The target is an acyl carrier protein from Enterobacteriaceae: MLDTTEQRIYELIKPWCGRSWLTRRAPELTGETSLNITLKMDPEDTAELLVTLFSEFGLNPDDVDLSVYYPRRRGQEIPLTIDMLVSSVRSGKWLYK

The starting binder is a nanobody (VHH): DVQLVESGGGLVQAGGSLRLSCAASGFTLDTLLLYWGRQAPGKGREWVSGITVRRGFLAYASSVKGRFTISRDNAKNTLYLQMNNLKPEDTALYYCARLDTDRNDKFAKTYWGQGTQVTVSS

The two are predicted to dock like this:
């Protein structure tokens, strides 16, 4: 069986993909897909996803400094990617800023 | 400016109950998430429970699910944590926090209370 952790993470993210755009097929999610830039999730949606995901996997969502990914100044955001979520869940702690 | 003040901590025997309160003042209307965390001595912070403001989604850490209940009273601008069937492992400094967004810029900022001590004796 494939890695159930990674599969579950993708399952938790999928509902947010269809909300942003219209009649096209849902984009294929990859580890390089970012919540803030690719999926264009607003900070409340990202916060809800992180709370849900981290609660399930025993990580602390307040370790994520959302101001890094939703900065005051445009163009300075760092992508918040699915790979970052997968790596952090596998390690048991948030690995990034 | 935002101020968060926790209360309701104390010493309780295992199996007992406590209700924590977090009173907020000076807040903006753009709050995204209200939550409780805890930190035991010599350990990292642990997220306990949260509620999203827009959709009212409730989340709990697996270690407290079924025993703790988060709620809020909008009229009193207060967040609560009802803690039942307490265990010595629940001993920690409990803090509330809120994640806000700037009114026009959609950037995120977290505010923290100072915490209230919960001690569960065996």
């Amino acid at each position: 069986m494939l890695d159930t952790t990674e599969q579950r993470i993708y399952e938790l993210i999928k509902p947010w993909c269809g909300r942003s755009w219209l009649t096209r097929r849902a984009p294929e999610l990859t580890g390089e897909t970012s919540l803030n830039i690719t999926l264009k999730m607003d900070p409340e949606d990202t916060a809800e996803l992180l709370v849900t995901l981290f609660s399930e996997f025993g990580l602390n969502p307040d370790d994520v400094d959302l101001s890094v990914y939703y900065p005051r100044r445009r163009g300075q955001e760092i992508p918040l990617t699915i790979d970052m979520l997968v790596s952090s869940v596998r390690s048991g702690k948030w690995l990034y800023k | 400016d935002v101020q968060l003040v926790e209360s309701g901590g104390g010493l309780v025997q295992a199996g007992g109950s406590l209700r924590l309160s977090c009173a907020a003042s000076g807040f903006t209307l753009d709050t995204l998430l209200l939550y409780w965390g805890r930190q035991a001595p010599g350990k990292g912070r642990e997220w306990v429970s949260g509620i999203t403001v827009r959709r009212g989604f409730l989340a709990y850490a697996s270690s407290v699910k079924g025993r703790f209940t988060i709620s809020r009273d909008n009229a009193k601008n207060t967040l609560y944590l009802q803690m039942n069937n307490l265990k010595p492992e629940d001993t920690a400094l409990y803090y509330c926090a809120r994640l806000d967004t700037d009114r026009n810029d959609k950037f995120a900022k977290t505010y923290w209370g100072q915490g209230t001590q919960v001690t569960v004796s065996s």

The site is mostly helical. It has two acidic patches (D42, E44, D45 and E48; D62 and D63), nonpolar residues including P43, A47, V51 and L66, and a loop carrying Y70, P71 and R72. At the start, the binder's CDR2 faces the first acidic patch, CDR1 and framework residues cover the surface from P43 to D62, and CDR3 reaches L66 and the loop.

Numbering runs sequentially along each chain and follows no antibody scheme. Each variant is built on and compared with the baseline, the best design so far. All structures and binding effects here are computed, not measured.

## Variant 1: F57K

F57, in the binder's CDR2, rests against target E48. Once F57K is made, the predicted interaction with the target stays about as it is in the baseline, and the edit is not kept. The lysine forms a salt bridge with E48, which appears to be worth about as much as the ring contact it replaces.

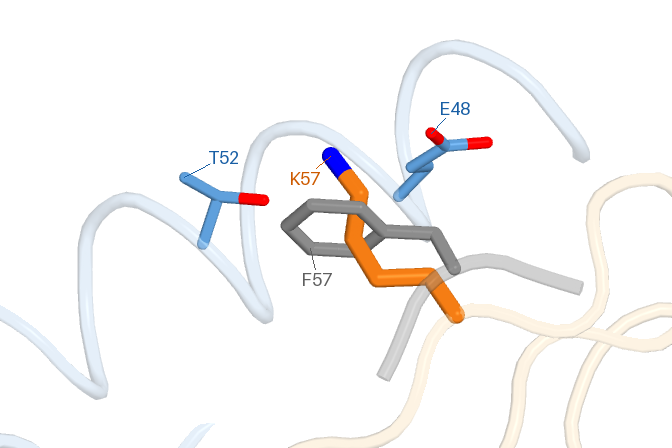
F57K beside target E48 and T52, with the old side chain in gray, the new one in orange and target residues in blue. Dashes in these pictures mark polar contacts in a single prediction; some don't hold up in repeat predictions, and the text doesn't count them.

## Variant 2: F57H

The same phenylalanine beside target E48 becomes histidine. For the F57H variant, we'd expect binding on par with the baseline's, so F57 stays. The histidine only grazes target E48, V51 and T52. Target E48 gains a hydrogen bond from binder T52 and loses its salt bridge with binder R55, changes that may offset each other.

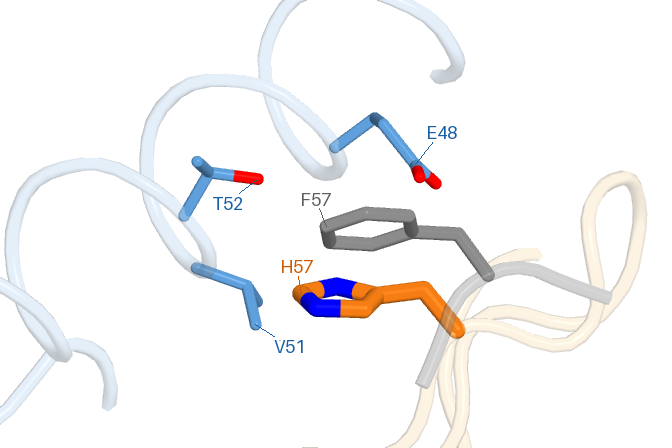
F57H with target E48, V51 and T52.

## Variant 3: L33K and F57M

Binder L33, in CDR1, lies against target V51, while F57 meets target E48. When you put L33K and F57M into the binder, predicted affinity falls, and neither edit is kept. The binder cannot be placed reliably, so its new contacts are unknown. A charge against nonpolar V51 is a plausible cause, since position 57 tolerates other substitutions, but L33K is not tested alone.

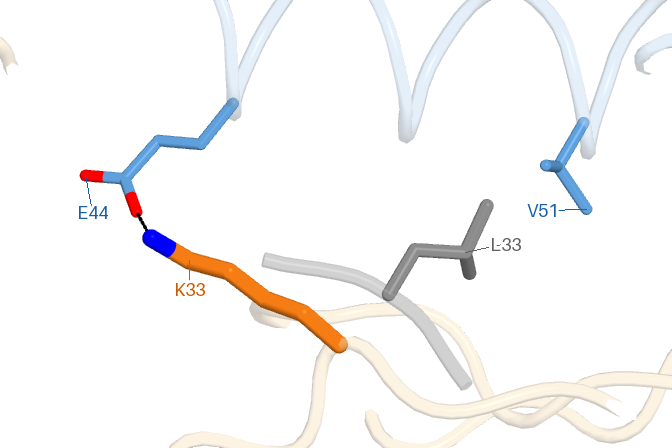
L33K with target E44 and V51.

## Variant 4: F107W and A108V

In CDR3, F107 sits against target P71 and R72, and A108 touches target L66 while forming a backbone-to-backbone hydrogen bond with Y70. The binder bearing F107W and A108V is predicted to engage the target far more tightly than the baseline does, and it becomes the new baseline.

W107 covers the same two residues with a larger ring. V108 keeps the hydrogen bond and now touches target P43, S67 and Y70 as well as L66. Fuller nonpolar contact probably outweighs a few losses elsewhere, including binder L99's contact with L66, though the credit cannot be divided between the edits.

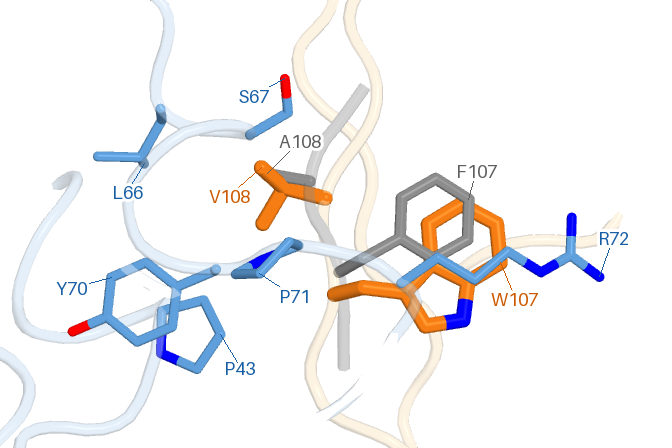
F107W and A108V with target P43, L66, S67, Y70, P71 and R72.

## Variant 5: T52R and R55S

In CDR2, binder T52 touches target E48 and V51, while R55 leans on target W16 and forms a salt bridge with E48. The edits under evaluation are T52R and R55S, and the result is predicted to be a far looser binder than the baseline. Both are dropped.

R52 forms salt bridges with target E44, D45 and E48, but S55 finds no lasting partner. The binder shifts, and its L33 leaves target V51. The new charge pairs apparently cannot make up for the disturbed fit.

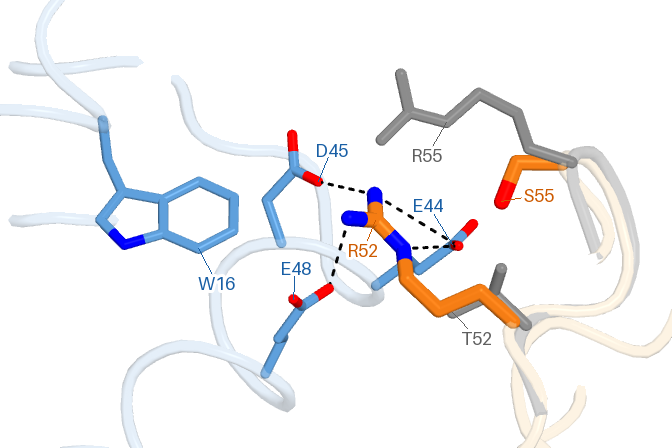
T52R and R55S with target W16, E44, D45 and E48, the old binder laid onto the new pose.

## Variant 6: L32I

L32, in CDR1, contacts target P43, E44 and A47. Once L32I is made, the modelled interaction is strengthened, and the edit joins the baseline. The isoleucine touches P43 and E44 and picks up no new partner, so the contacts do not explain the gain.

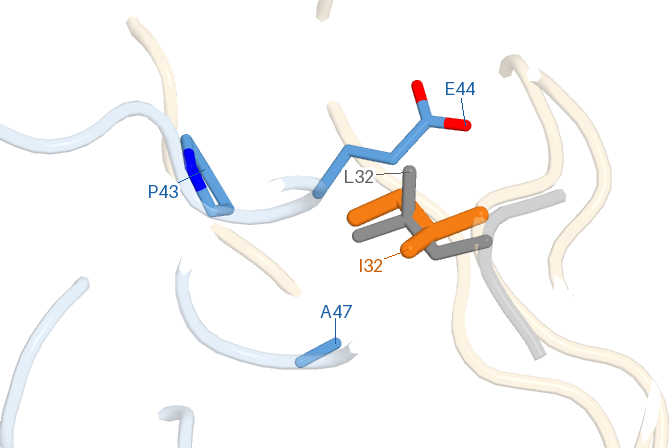
L32I with target P43, E44 and A47.

## Variant 7: R54H and V108L

R54, in CDR2, forms salt bridges with target E44 and D45. Binder V108 nestles among target P43, L66, S67 and Y70. For the variant with R54H and V108L, we'd expect binding to be much weaker than the baseline's, and it is set aside.

H54 still touches E44 but makes neither salt bridge. L108 loses both P43 and the backbone bond to Y70, perhaps because its longer side chain holds CDR3 away. Binder K106 also loses target D42 and P43. Either edit could be responsible.

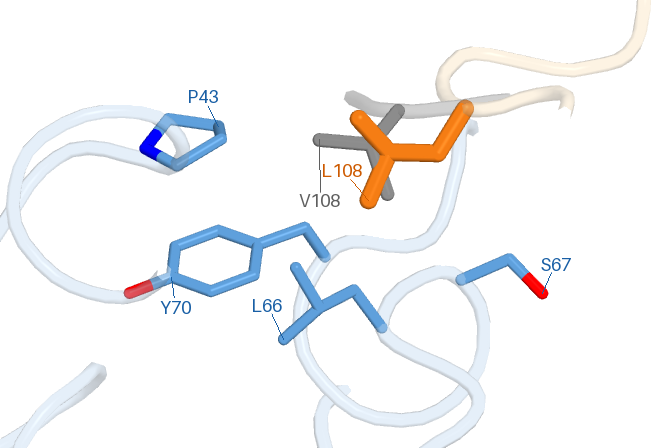
V108L with target P43, L66, S67 and Y70.

## Variant 8: T52V

Binder T52 lies against target E48. When you put T52V into the binder, computed affinity holds, and the baseline is unchanged. Valine, close to threonine in size and shape, keeps the E48 contact. This suggests that the hydroxyl adds little in this baseline.

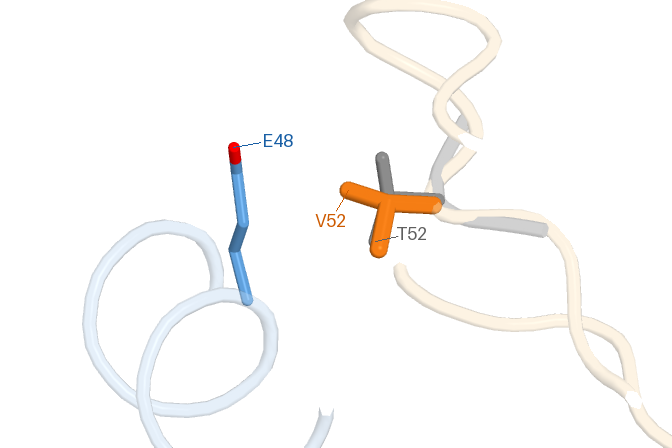
T52V with target E48.

## Variant 9: F57K and L99W

Binder F57 now rests on target V51 and T52, while L99, in CDR3, only brushes target A47 and L66. The binder bearing F57K and L99W is predicted to engage the target more tightly than the baseline does, and both edits are carried forward.

W99 makes firm contact with target A47, P61 and L66, and K57 retains only target T52. Elsewhere, binder R45 and Y95 settle against target D62. Since F57K alone is neutral in the starting design, the likelier source of the gain is tryptophan filling nonpolar space that leucine leaves open.

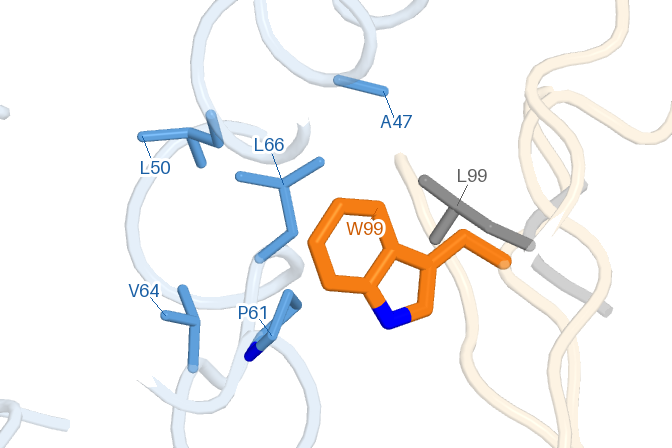
L99W with target A47, L50, P61, V64 and L66.

## Variant 10: T52V and W107Y

In this baseline, binder T52 hydrogen-bonds to target E48 and touches V51, while binder W107 covers target P71 and R72. The pair being evaluated is T52V and W107Y, and the result is modelled as a looser binder than the baseline. Neither is kept.

V52 retains its neighbours but cannot make the hydrogen bond. Y107 stays on the loop and adds a hydrogen bond to R72. The cost may come from the missing threonine hydroxyl, the smaller ring or binder R45's reduced contact with target D62.

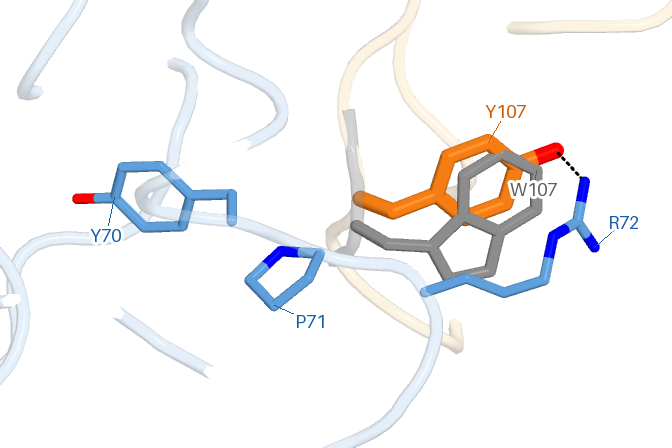
W107Y with target Y70, P71 and R72.

## Variant 11: Y35K

Y35, in CDR1, lies against target D62 and hydrogen-bonds to it. Once Y35K is made, the predicted interaction is undermined, so tyrosine stays. K35 forms a salt bridge with D62, but binder R45 loses its own salt bridge and hydrogen bond there. The lysine seems to displace an existing partner of the aspartate.

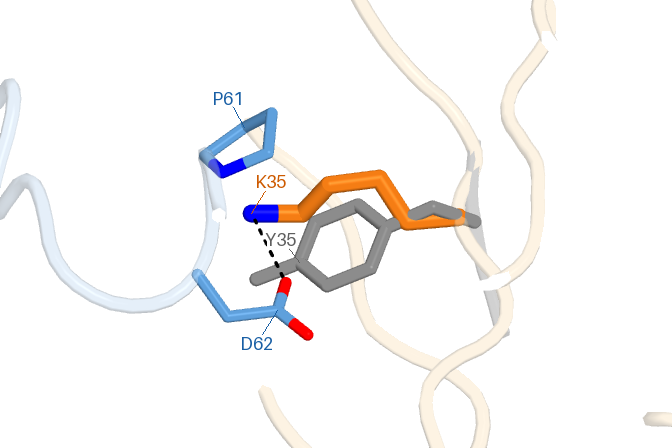
Y35K with target P61 and D62.

## Variant 12: W107Q

Binder W107 lays its ring against target P71 and R72. For the W107Q variant, we'd expect far weaker binding than the baseline's, and the edit is dropped. Glutamine leaves both residues and touches target S67 instead. A flexible polar side chain probably cannot replace the broad aromatic face that suits proline and arginine.

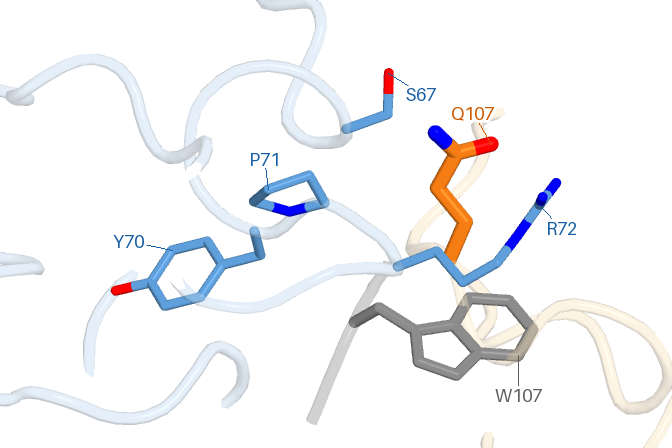
W107Q with target S67, Y70, P71 and R72.

## Variant 13: R54Y and W107Y

Binder R54 pairs with target D42, E44 and D45, and binder W107 meets target P71 and R72. When you put R54Y and W107Y into the binder, predicted affinity holds roughly level, and the baseline stands.

Y107 preserves both loop contacts, while Y54 hardly reaches E44. The R54 salt bridges therefore look dispensable here, possibly because binder R55 takes over D45 and binder K106 moves against D42.

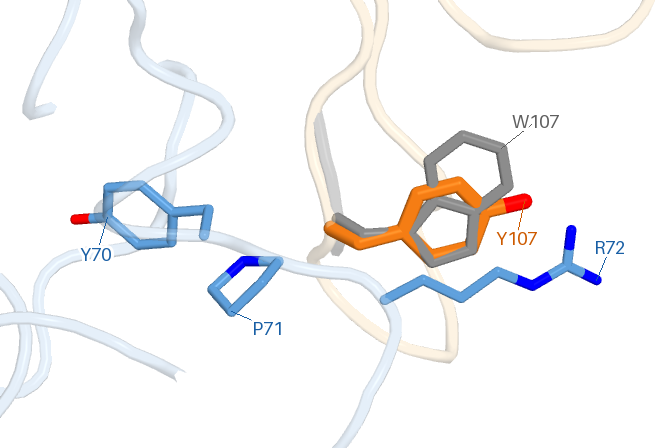
W107Y with target Y70, P71 and R72.

## Variant 14: T52Q and W107L

Binder T52 sits against target E48 and V51, and binder W107 against target P71 and R72. The binder bearing T52Q and W107L is expected to engage the target much less tightly than the baseline does, and it is not kept.

It adopts a different pose, with Q52 hydrogen-bonded to target D45 and E48, and L107 off the loop and on target L66. Both the longer residue at 52 and the lost aromatic ring could contribute.

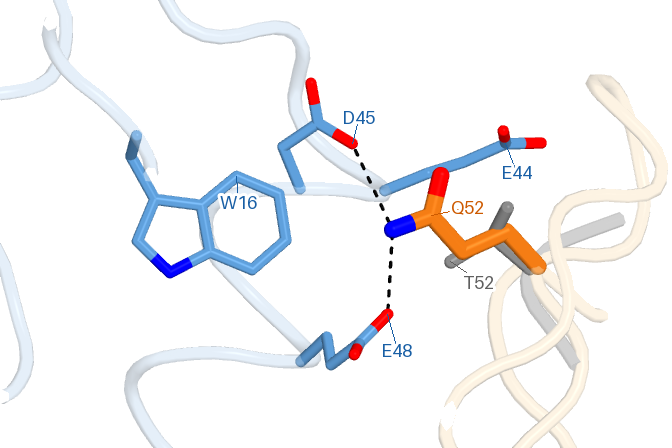
T52Q with target W16, E44, D45 and E48, the old binder laid onto the new pose.

## Variant 15: T52R and R54H

Binder T52 hydrogen-bonds to target E48, and binder R54 bridges to target D42, E44 and D45. Here T52R and R54H are evaluated together, and the prediction is a far looser binder than the baseline, which stays in place.

R52 touches E48 and hydrogen-bonds to target T52, but gives up the E48 hydrogen bond and target V51. H54 hydrogen-bonds to E44 without any salt bridge. As variant 13 tolerates losing those bridges, bulk at position 52 is the stronger suspect, though histidine may share the blame.

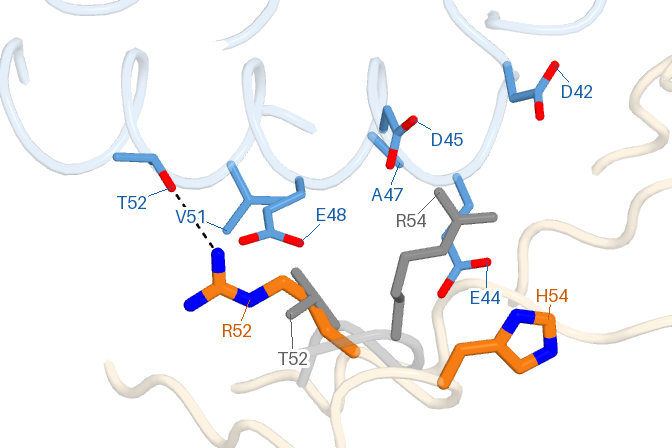
T52R and R54H with target D42, E44, D45, E48, V51 and T52.

## Variant 16: V108F

Binder V108 contacts target P43, L66 and Y70, and its backbone bonds to that of Y70. Once V108F is made, the computed interaction is severely undermined, so valine stays. Phenylalanine touches the same residues, but the backbone hydrogen bond disappears, as it does with leucine. A large side chain likely keeps the two backbones apart.

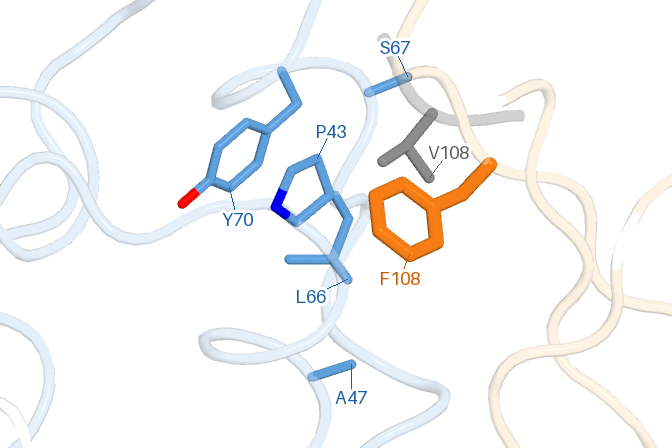
V108F with target P43, A47, L66, S67 and Y70.

## Variant 17: T101V

T101, in CDR3, makes only glancing contact with target P43. For the T101V variant, we'd expect binding to be weaker than the baseline's, and threonine is retained. Valine sits more firmly on P43, but hydrogen bonds from binder R45 to target D62 and from binder T52 to target E48 are lost. Those losses may outweigh the local gain, though the contacts do not show why they occur.

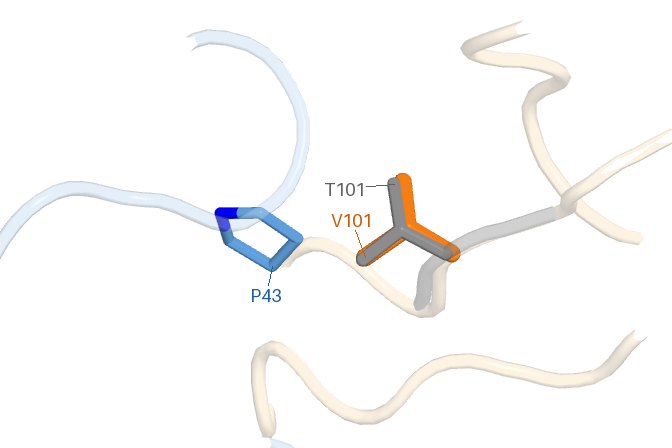
T101V with target P43.

## The resulting design

The best design overall carries L32I, F57K, L99W, F107W and A108V, and is predicted to bind far better than the start, with a confidently modelled interface.

Its sequence is: DVQLVESGGGLVQAGGSLRLSCAASGFTLDTILLYWGRQAPGKGREWVSGITVRRGKLAYASSVKGRFTISRDNAKNTLYLQMNNLKPEDTALYYCARWDTDRNDKWVKTYWGQGTQVTVSS

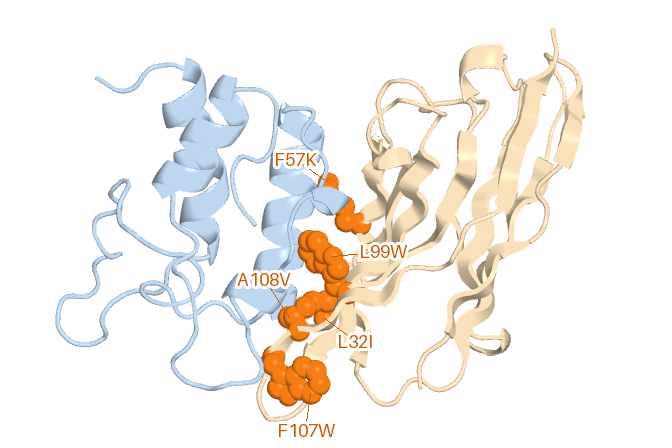
The whole final complex, with the target in pale blue, the binder in pale orange and side chains that differ from the start as orange spheres.

## What this target wants

The predictions favor a CDR3 that closely fits the target's nonpolar surface and loop. Binder position 107 does best with an aromatic ring against target P71 and R72, with tryptophan the safest choice and tyrosine tolerated in one pairing. Position 108 suits valine, which reaches target P43 and L66 while preserving the backbone bond to Y70. Position 99 appears to reward a large ring spanning target A47, P61 and L66.

Around that core, the predictions favor isoleucine at binder position 32, probably a nonpolar residue at 33, and a compact one such as threonine at 52. Binder Y35, R45, Y95 and W112 together hold target D62 and are best left in place. Position 57 is fairly tolerant, and 54 can lose its salt bridges in at least one setting.

The models argue against bulk at 108, non-aromatic residues at 107, long side chains at 52, lysine at 35 and valine at 101. Although the site is acidic, no edited residue that forms a new salt bridge comes with better predicted binding, so added charge appears to count for less than shape fit and intact hydrogen bonds.